# Reading a nanobody interface with methylmalonyl-CoA epimerase

The target is methylmalonyl-CoA epimerase from Chloroflexota, possibly a single domain of it: MGIEGLLKVGIAVKDLEEAKRLFGQVFGLASEGEDTYEPLSMRYSLSSLGNMLLELIQPTGPEGPIARFIKNHGEGLQHICFTVSDIEEVMKQLKQQGIEFVPESPFELDAAFGRAKFAFARPRAFNGVIVEFVEVVRPAA

The starting binder is a nanobody of 114 residues: QVQLQESGGGLVQAGGSLRLSCAASGSNLGTYFVGWYRQAPGKQREFVAISFGGSRAYAGSVKGRFTISRDNAKNTVYLQMNSLEPEDTAVYYCNVASIYDDYWGQGTQVTVSA

Residues are numbered sequentially along each chain, not by an antibody scheme. All structures and binding outcomes here are computed predictions, not measurements.

The site combines a hydrophobic surface with nearby arginines. In the starting model, binder Phe33, in the CDR1 loop, lies against target Val102, Pro103, Phe107 and Phe118. From CDR2, Ile50, Phe52, Ser55 and Ala57 gather around target Phe107. CDR3 sets Ile99 against target Val102, Phe120, Pro123 and Ile130, hydrogen-bonds through its backbone to target Arg122, and meets target Arg68 with Tyr100 and Asp101.

Each variant is built on, and compared with, the current lead, initially the starting design.

## 1. Positions 33 and 102

With leucine in place of Phe33 and asparagine in place of Asp102, the variant ranks far lower and is dropped. No reliable pose emerges. Binder Phe33 covers a hydrophobic patch, whereas Asp102 in CDR3 only grazes target Arg122, so losing the ring is the likelier cause, though the pair cannot establish that.

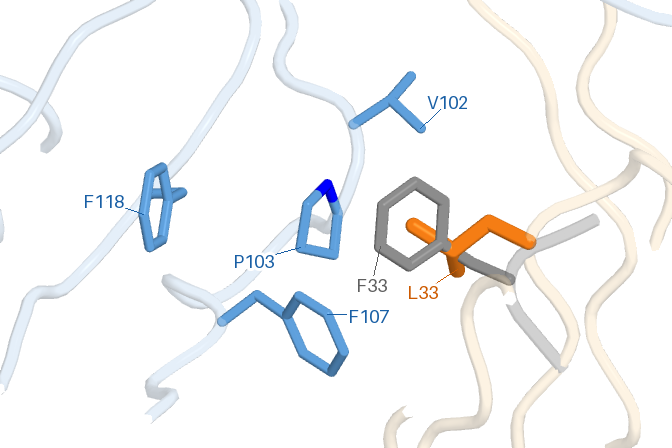
Leucine (orange) in place of binder Phe33 (gray), with target Val102, Pro103, Phe107 and Phe118 (blue). Here and below, any dashes link polar atoms that lie close in one sampled model; the description keeps to bonds found in a majority of the models.

## 2. Positions 31 and 99

Isoleucine in place of Thr31 and aspartate in place of Ile99 are predicted to be very harmful together, and the lead stands. The variant cannot be placed with confidence. Binder Thr31 originally touches target Gly64, while Ile99 sits among nonpolar side chains. A carboxylate there would probably shed water without adequate compensation, although the bulkier residue at 31 may also contribute.

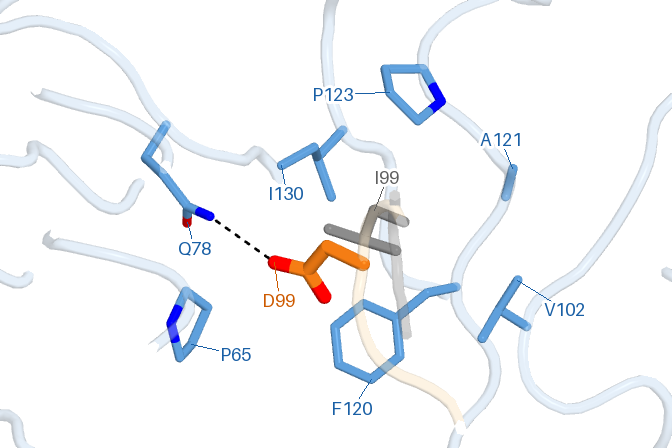
Aspartate in place of binder Ile99, near target Val102, Phe120, Pro123 and Ile130.

## 3. Positions 52 and 100

Leucine in place of Phe52, with isoleucine in place of Tyr100, makes the modelled interaction much weaker, so neither is kept. In the lead, Phe52 meets target Tyr37, Leu40 and Phe107, and Tyr100 rests on target Arg68. Both rings disappear at once, and without a dependable pose their effects cannot be separated.

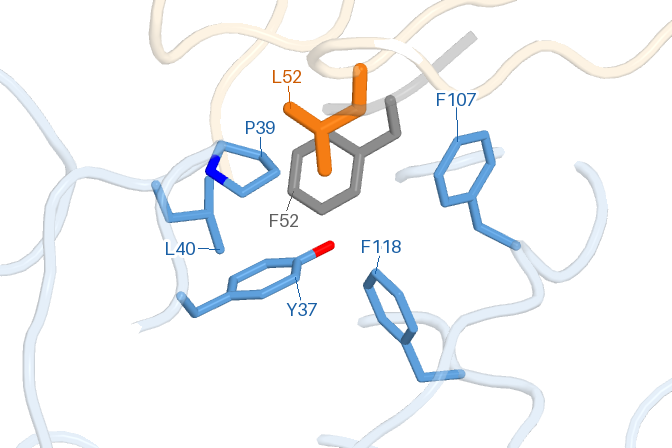
Leucine in place of binder Phe52, near target Tyr37, Leu40 and Phe107.

## 4. Positions 55 and 100

This variant has glycine in place of Ser55 and histidine in place of Tyr100. It ranks lower and is set aside, its binding geometry uncertain. Glycine removes the side chain beside target Phe107 and may loosen CDR2, while histidine offers target Arg68 a smaller, more polar ring. Either could matter.

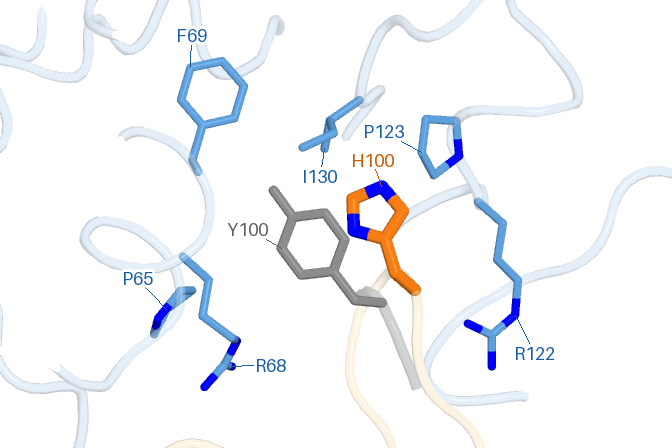
Histidine in place of binder Tyr100, near target Pro65, Arg68 and Ile130.

## 5. Positions 52 and 98

Given isoleucine in place of Phe52 and proline in place of Ser98, the nanobody is predicted to bind far worse. The lead stays, and the variant yields no trustworthy pose. The backbone of binder Ser98 hydrogen-bonds to target Arg122, an arrangement that proline's constrained ring could distort. Isoleucine also changes the shape presented to target Tyr37, Leu40 and Phe107.

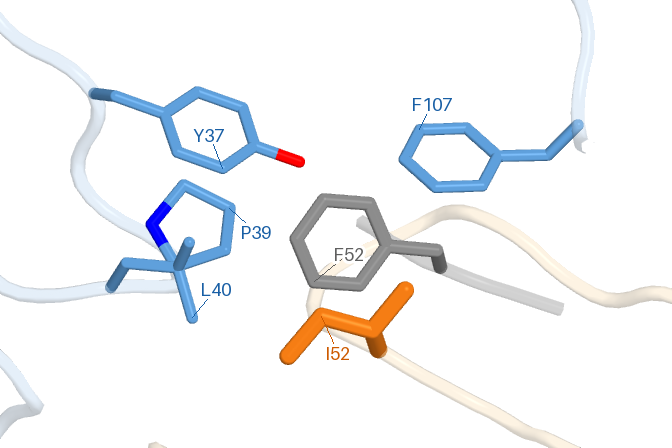
Isoleucine in place of binder Phe52, near target Tyr37, Pro39, Leu40 and Phe107.

## 6. Positions 57 and 99

With glutamine in place of Ala57 and valine in place of Ile99, the modelled interaction gets stronger, and this variant becomes the current lead. Alanine simply touches target Phe107. Glutamine keeps that contact, reaches Glu108 and hydrogen-bonds to the target backbone at Pro106 and Glu108. The shorter valine gives up target Pro123 but retains Val102, Phe120, Ile130 and the backbone bond to Arg122. The new hydrogen bonds are a plausible source of the gain, though neither mutation is tested alone.

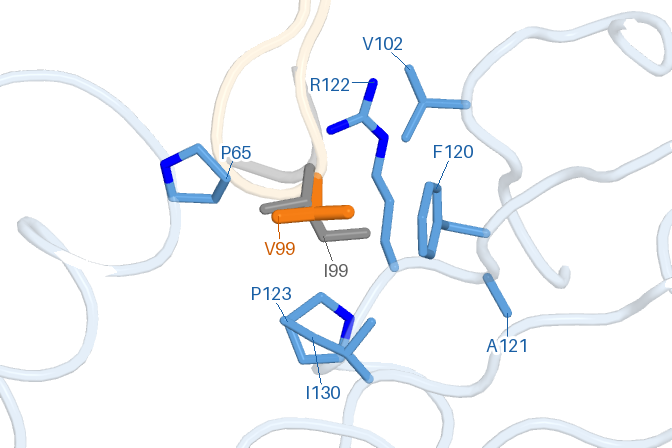
Valine in place of binder Ile99, near target Val102, Phe120, Arg122 and Ile130.

## 7. Positions 33 and 53

Aspartate in place of Phe33 and threonine in place of Gly53 give a variant that ranks far lower and is discarded. It has no convincing pose. Aspartate would bring charge to the hydrophobic patch around target Phe107 and Phe118, probably a poor exchange for a ring. Binder Gly53 only brushes target Pro39, but threonine could strain CDR2.

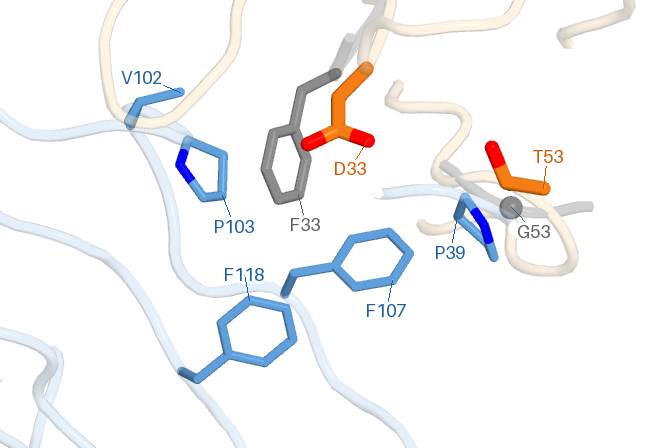
Aspartate in place of binder Phe33 and threonine in place of Gly53, laid onto the earlier design's pose beside target Pro39, Val102, Phe107 and Phe118.

## 8. Positions 30 and 98

Carrying arginine in place of Gly30 and asparagine in place of Ser98, the design is predicted to bind more tightly and takes over as lead. Glycine in CDR1 hardly reaches target Pro39. Arginine, long and positively charged, forms a salt bridge with target Glu63 and hydrogen-bonds to Ser41 and the backbone of Glu38. Binder Asn98 preserves the backbone bond to target Arg122, while Gln57 loses its bond to target Pro106. The contacts suggest arginine contributes most, but the result belongs to the pair.

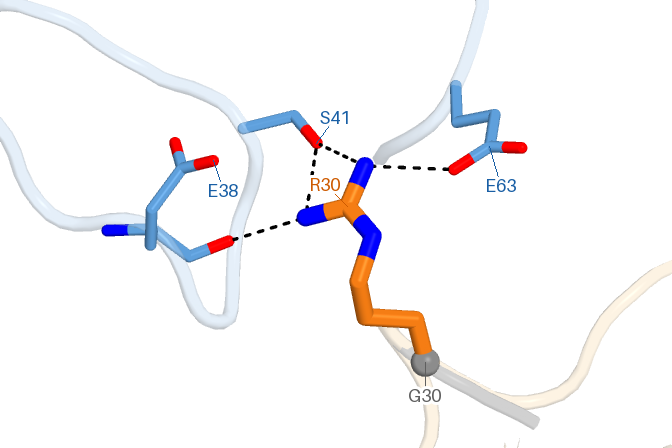
Arginine in place of binder Gly30, with target Glu38, Ser41 and Glu63.

## 9. Positions 57 and 99

Tryptophan in place of Gln57, together with isoleucine in place of Val99, is predicted to be harmful, and neither is retained. Tryptophan lies against target Phe107 and Glu108 but lacks glutamine's hydrogen bond to the Glu108 backbone. Isoleucine trades target Val102 for Pro123. Elsewhere, binder Phe47 gains target Ser105, and Tyr100 loses target Ile130. Bulk at 57 may be a poor substitute for a hydrogen bond, although isoleucine could share the cost.

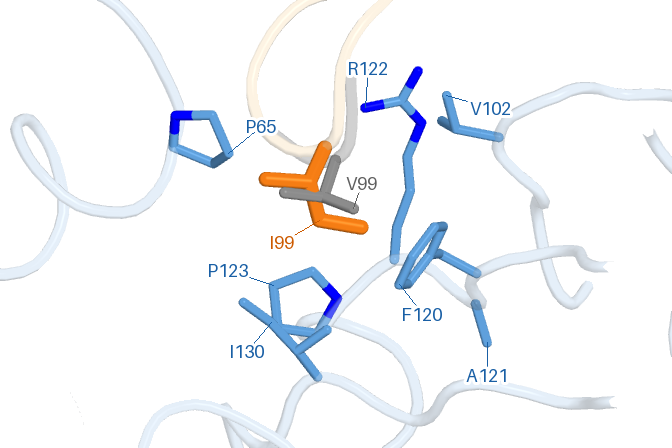
Isoleucine in place of binder Val99, near target Val102, Phe120, Pro123 and Ile130.

## 10. Positions 31 and 100

With serine in place of Thr31 and glycine in place of Tyr100, the modelled interaction gets much weaker, leaving the lead unchanged. In that lead, Tyr100 spans target Pro65, Arg68 and Ile130; glycine merely skims Arg122. Serine keeps target Gly64 but loses Leu40, which threonine reaches. Both mutations remove packing, the probable reason for the drop, and a restored bond from binder Gln57 to target Pro106 does not offset it.

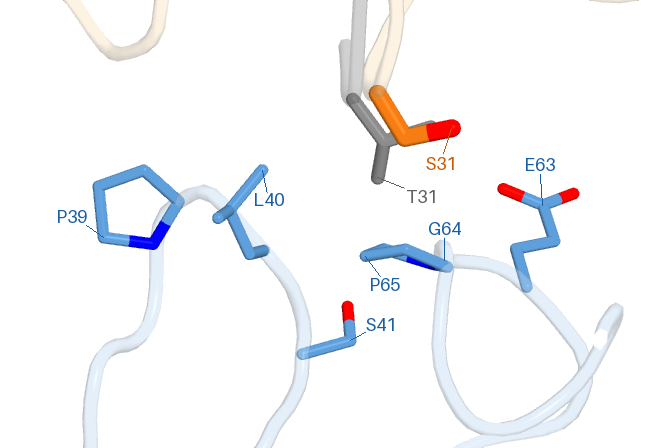
Serine in place of binder Thr31, near target Leu40, Glu63 and Gly64.

## 11. Positions 57 and 100

The variant with histidine in place of Gln57 and tryptophan in place of Tyr100 is predicted to bind more weakly and is not adopted. Tryptophan keeps tyrosine's contacts with target Pro65, Arg68 and Ile130. Histidine stays against target Phe107 but loses the bond to the Glu108 backbone. That loss echoes variant 9, though tryptophan is not thereby cleared.

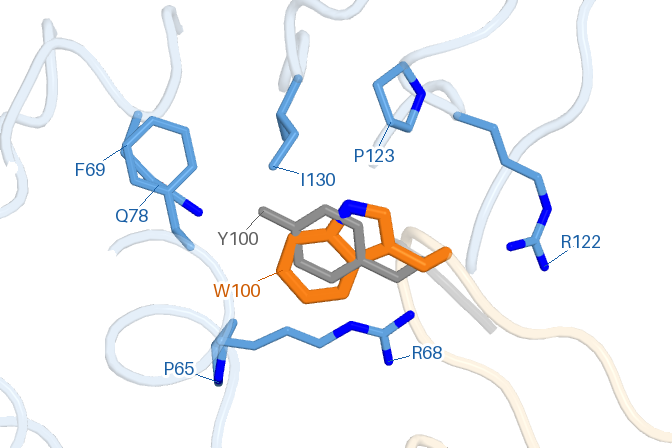
Tryptophan in place of binder Tyr100, near target Pro65, Arg68 and Ile130.

## 12. Positions 97 and 100

With glycine in place of Ala97 and serine in place of Tyr100, the design ranks lower, so the lead holds. Position 97 has only marginal contact before and after. Serine forfeits the ring's packing against target Pro65, Arg68 and Ile130, and binder Asp101 loses its salt bridge to Arg68. Binder Phe52 also slips from target Tyr37 and Pro39. Tyrosine may help organize its neighbours, although glycine's flexibility could also unsettle them.

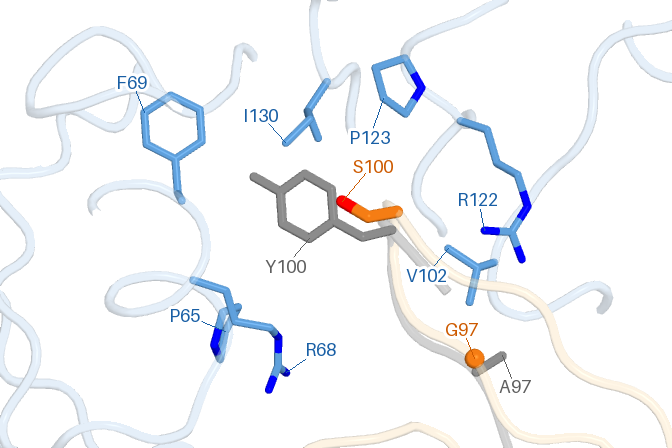
Serine in place of binder Tyr100 and glycine in place of Ala97, near target Pro65, Arg68, Val102 and Arg122.

## 13. Positions 28 and 55

Serine in place of Asn28 and threonine in place of Ser55 are predicted to be harmless, but do not displace the lead. In CDR1, the shorter serine loses asparagine's hydrogen bond to target Glu63, suggesting that this bond is dispensable, perhaps because binder Arg30 already engages that glutamate. Threonine meets target Phe107 as Ser55 does.

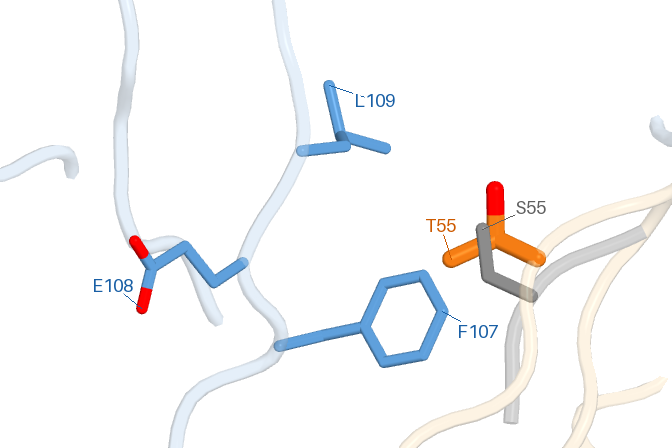
Threonine in place of binder Ser55, with target Phe107, Glu108 and Leu109.

## 14. Positions 29 and 97

With isoleucine in place of Leu29 and glutamate in place of Ala97, the nanobody is predicted to bind better, and both mutations are carried forward. Alanine scarcely reaches target Val102 and Arg122; glutamate lies against the valine and forms a salt bridge with the arginine. In exchange, binder Asp102 loses its own bridge to Arg122, and Val99 leaves target Val102. Binder Gln57 regains its bond to target Pro106. Position 97 may be the better place for an acid. Residue 29 makes no consistent target contact in either form, but could act by shaping CDR1.

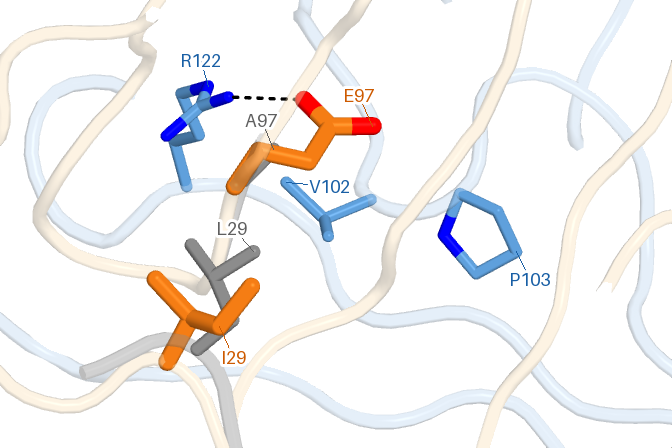
Glutamate in place of binder Ala97 and isoleucine in place of Leu29, with target Val102, Pro103 and Arg122.

## 15. Positions 52 and 102

Leucine in place of Phe52 and asparagine in place of Asp102 leave the modelled interaction about the same, and the lead remains. Leucine keeps target Tyr37, Leu40 and Phe107 and adds Pro39, so a ring seems unnecessary here. Asparagine settles against target Arg122, which aspartate only grazes. This points to positions 33 and 100 as the trouble in variants 1 and 3, although those had a different background.

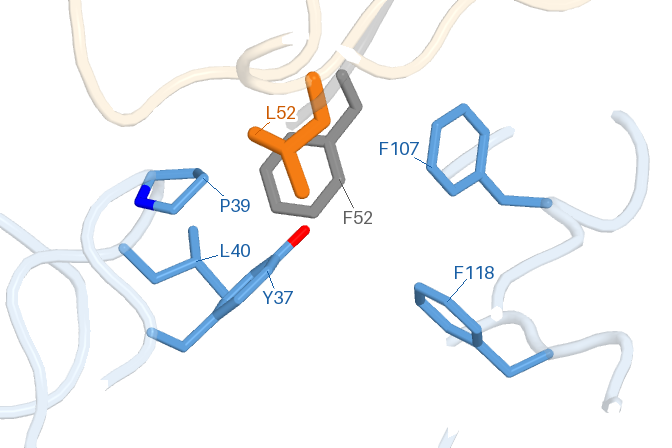
Leucine in place of binder Phe52, beside target Tyr37, Pro39, Leu40 and Phe107.

## 16. Positions 55 and 102

Combining threonine in place of Ser55 with asparagine in place of Asp102 gives a design that ranks about level with the lead and is not kept. Threonine preserves the contact with target Phe107, and asparagine again rests on target Arg122. A charge at 102 appears optional, possibly because binder Glu97 already pairs with that arginine.

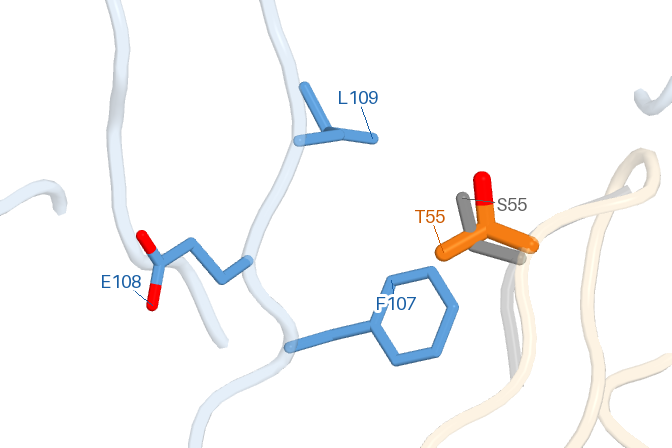
Threonine in place of binder Ser55, beside target Phe107, Glu108 and Leu109.

## 17. Positions 28 and 52

With serine in place of Asn28 and leucine in place of Phe52, predicted binding is essentially unchanged, as is the choice of lead. Serine has less contact with target Glu63 than asparagine does, while leucine again covers phenylalanine's partners plus target Pro39. Each mutation has now been tolerated in two different pairings.

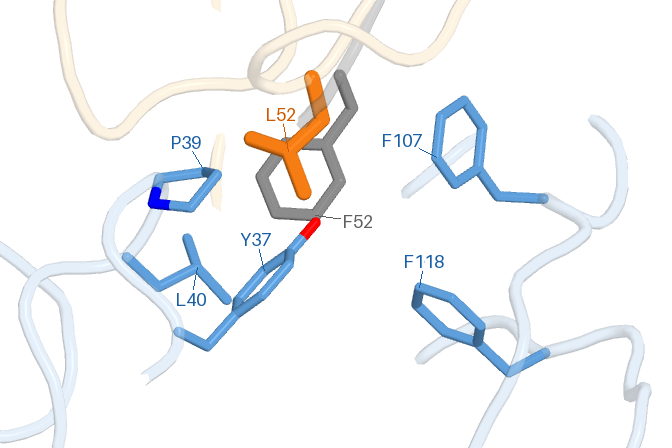
Leucine in place of binder Phe52, with target Tyr37, Pro39, Leu40, Phe107 and Phe118.

## 18. Positions 50 and 55

Valine in place of Ile50 and leucine in place of Ser55 are predicted to be strongly harmful as a pair, and are rejected. Valine keeps target Phe107 but no longer reaches Pro103. Leucine adds target Leu109 to serine's contact with Phe107. Lost packing at 50 or crowding at 55 may be responsible, but these modest contact changes do not explain so large a drop.

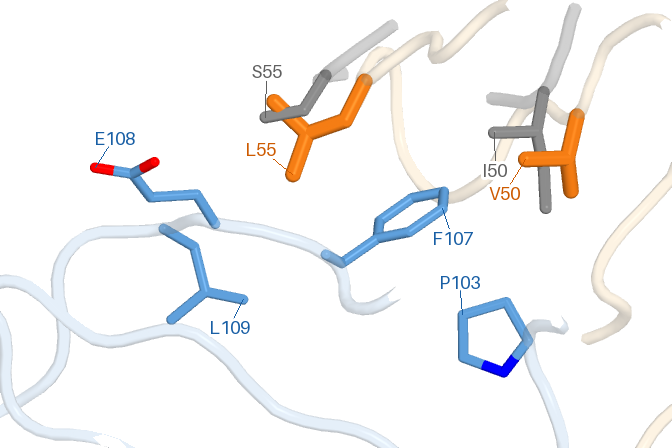
Leucine in place of binder Ser55 and valine in place of Ile50, with target Pro103, Phe107 and Leu109.

## The resulting design

The best design overall is variant 14: QVQLQESGGGLVQAGGSLRLSCAASGSNIRTYFVGWYRQAPGKQREFVAISFGGSRQYAGSVKGRFTISRDNAKNTVYLQMNSLEPEDTAVYYCNVENVYDDYWGQGTQVTVSA

It carries Ile29, Arg30, Gln57, Glu97, Asn98 and Val99, ranks far higher than the starting nanobody, and has a confidently predicted interface.

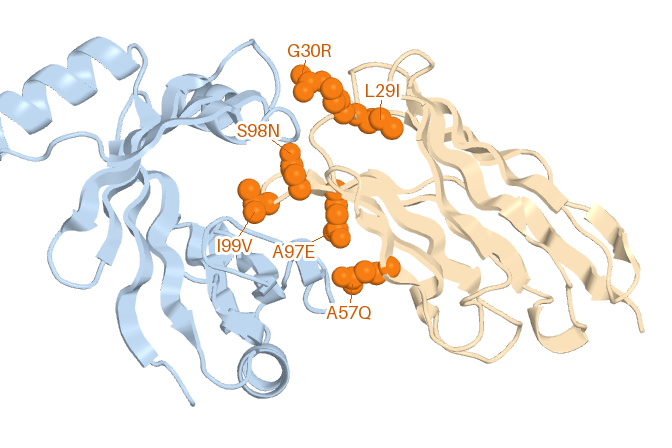
The whole final complex, with the target pale blue, the binder pale orange and side chains that differ from the start as orange spheres.

## What this target wants from a binder

The predictions favor a hydrophobic centre with well-placed polar partners around it, though paired mutations make each residue's role an inference. Binder Phe33, Ile50 and Phe52 cover the surface around target Phe107, with leucine an acceptable alternative at 52 in the final design. Val99 fits against target Phe120 and Ile130, Thr31 meets target Leu40 and Gly64, and Tyr100 spreads its ring over target Pro65, Arg68, Pro123 and Ile130.

Around that centre, the favored designs place arginine at 30 toward target Glu63, glutamate at 97 toward target Arg122, and glutamine at 57 against the target backbone at Pro106 and Glu108. They keep the salt bridge from Asp101 to target Arg68 and the backbone bonds from 98 and 99 to target Arg122. Conservative changes are tolerated: serine at 28, threonine at 55 and asparagine at 102.

The predictions disfavor every variant that replaces Phe33 or Tyr100. They also caution against aspartate in the hydrophobic positions 33 and 99, proline at 98, rings in place of Gln57, shorter side chains at 31 or 50, and glycine or leucine at 55.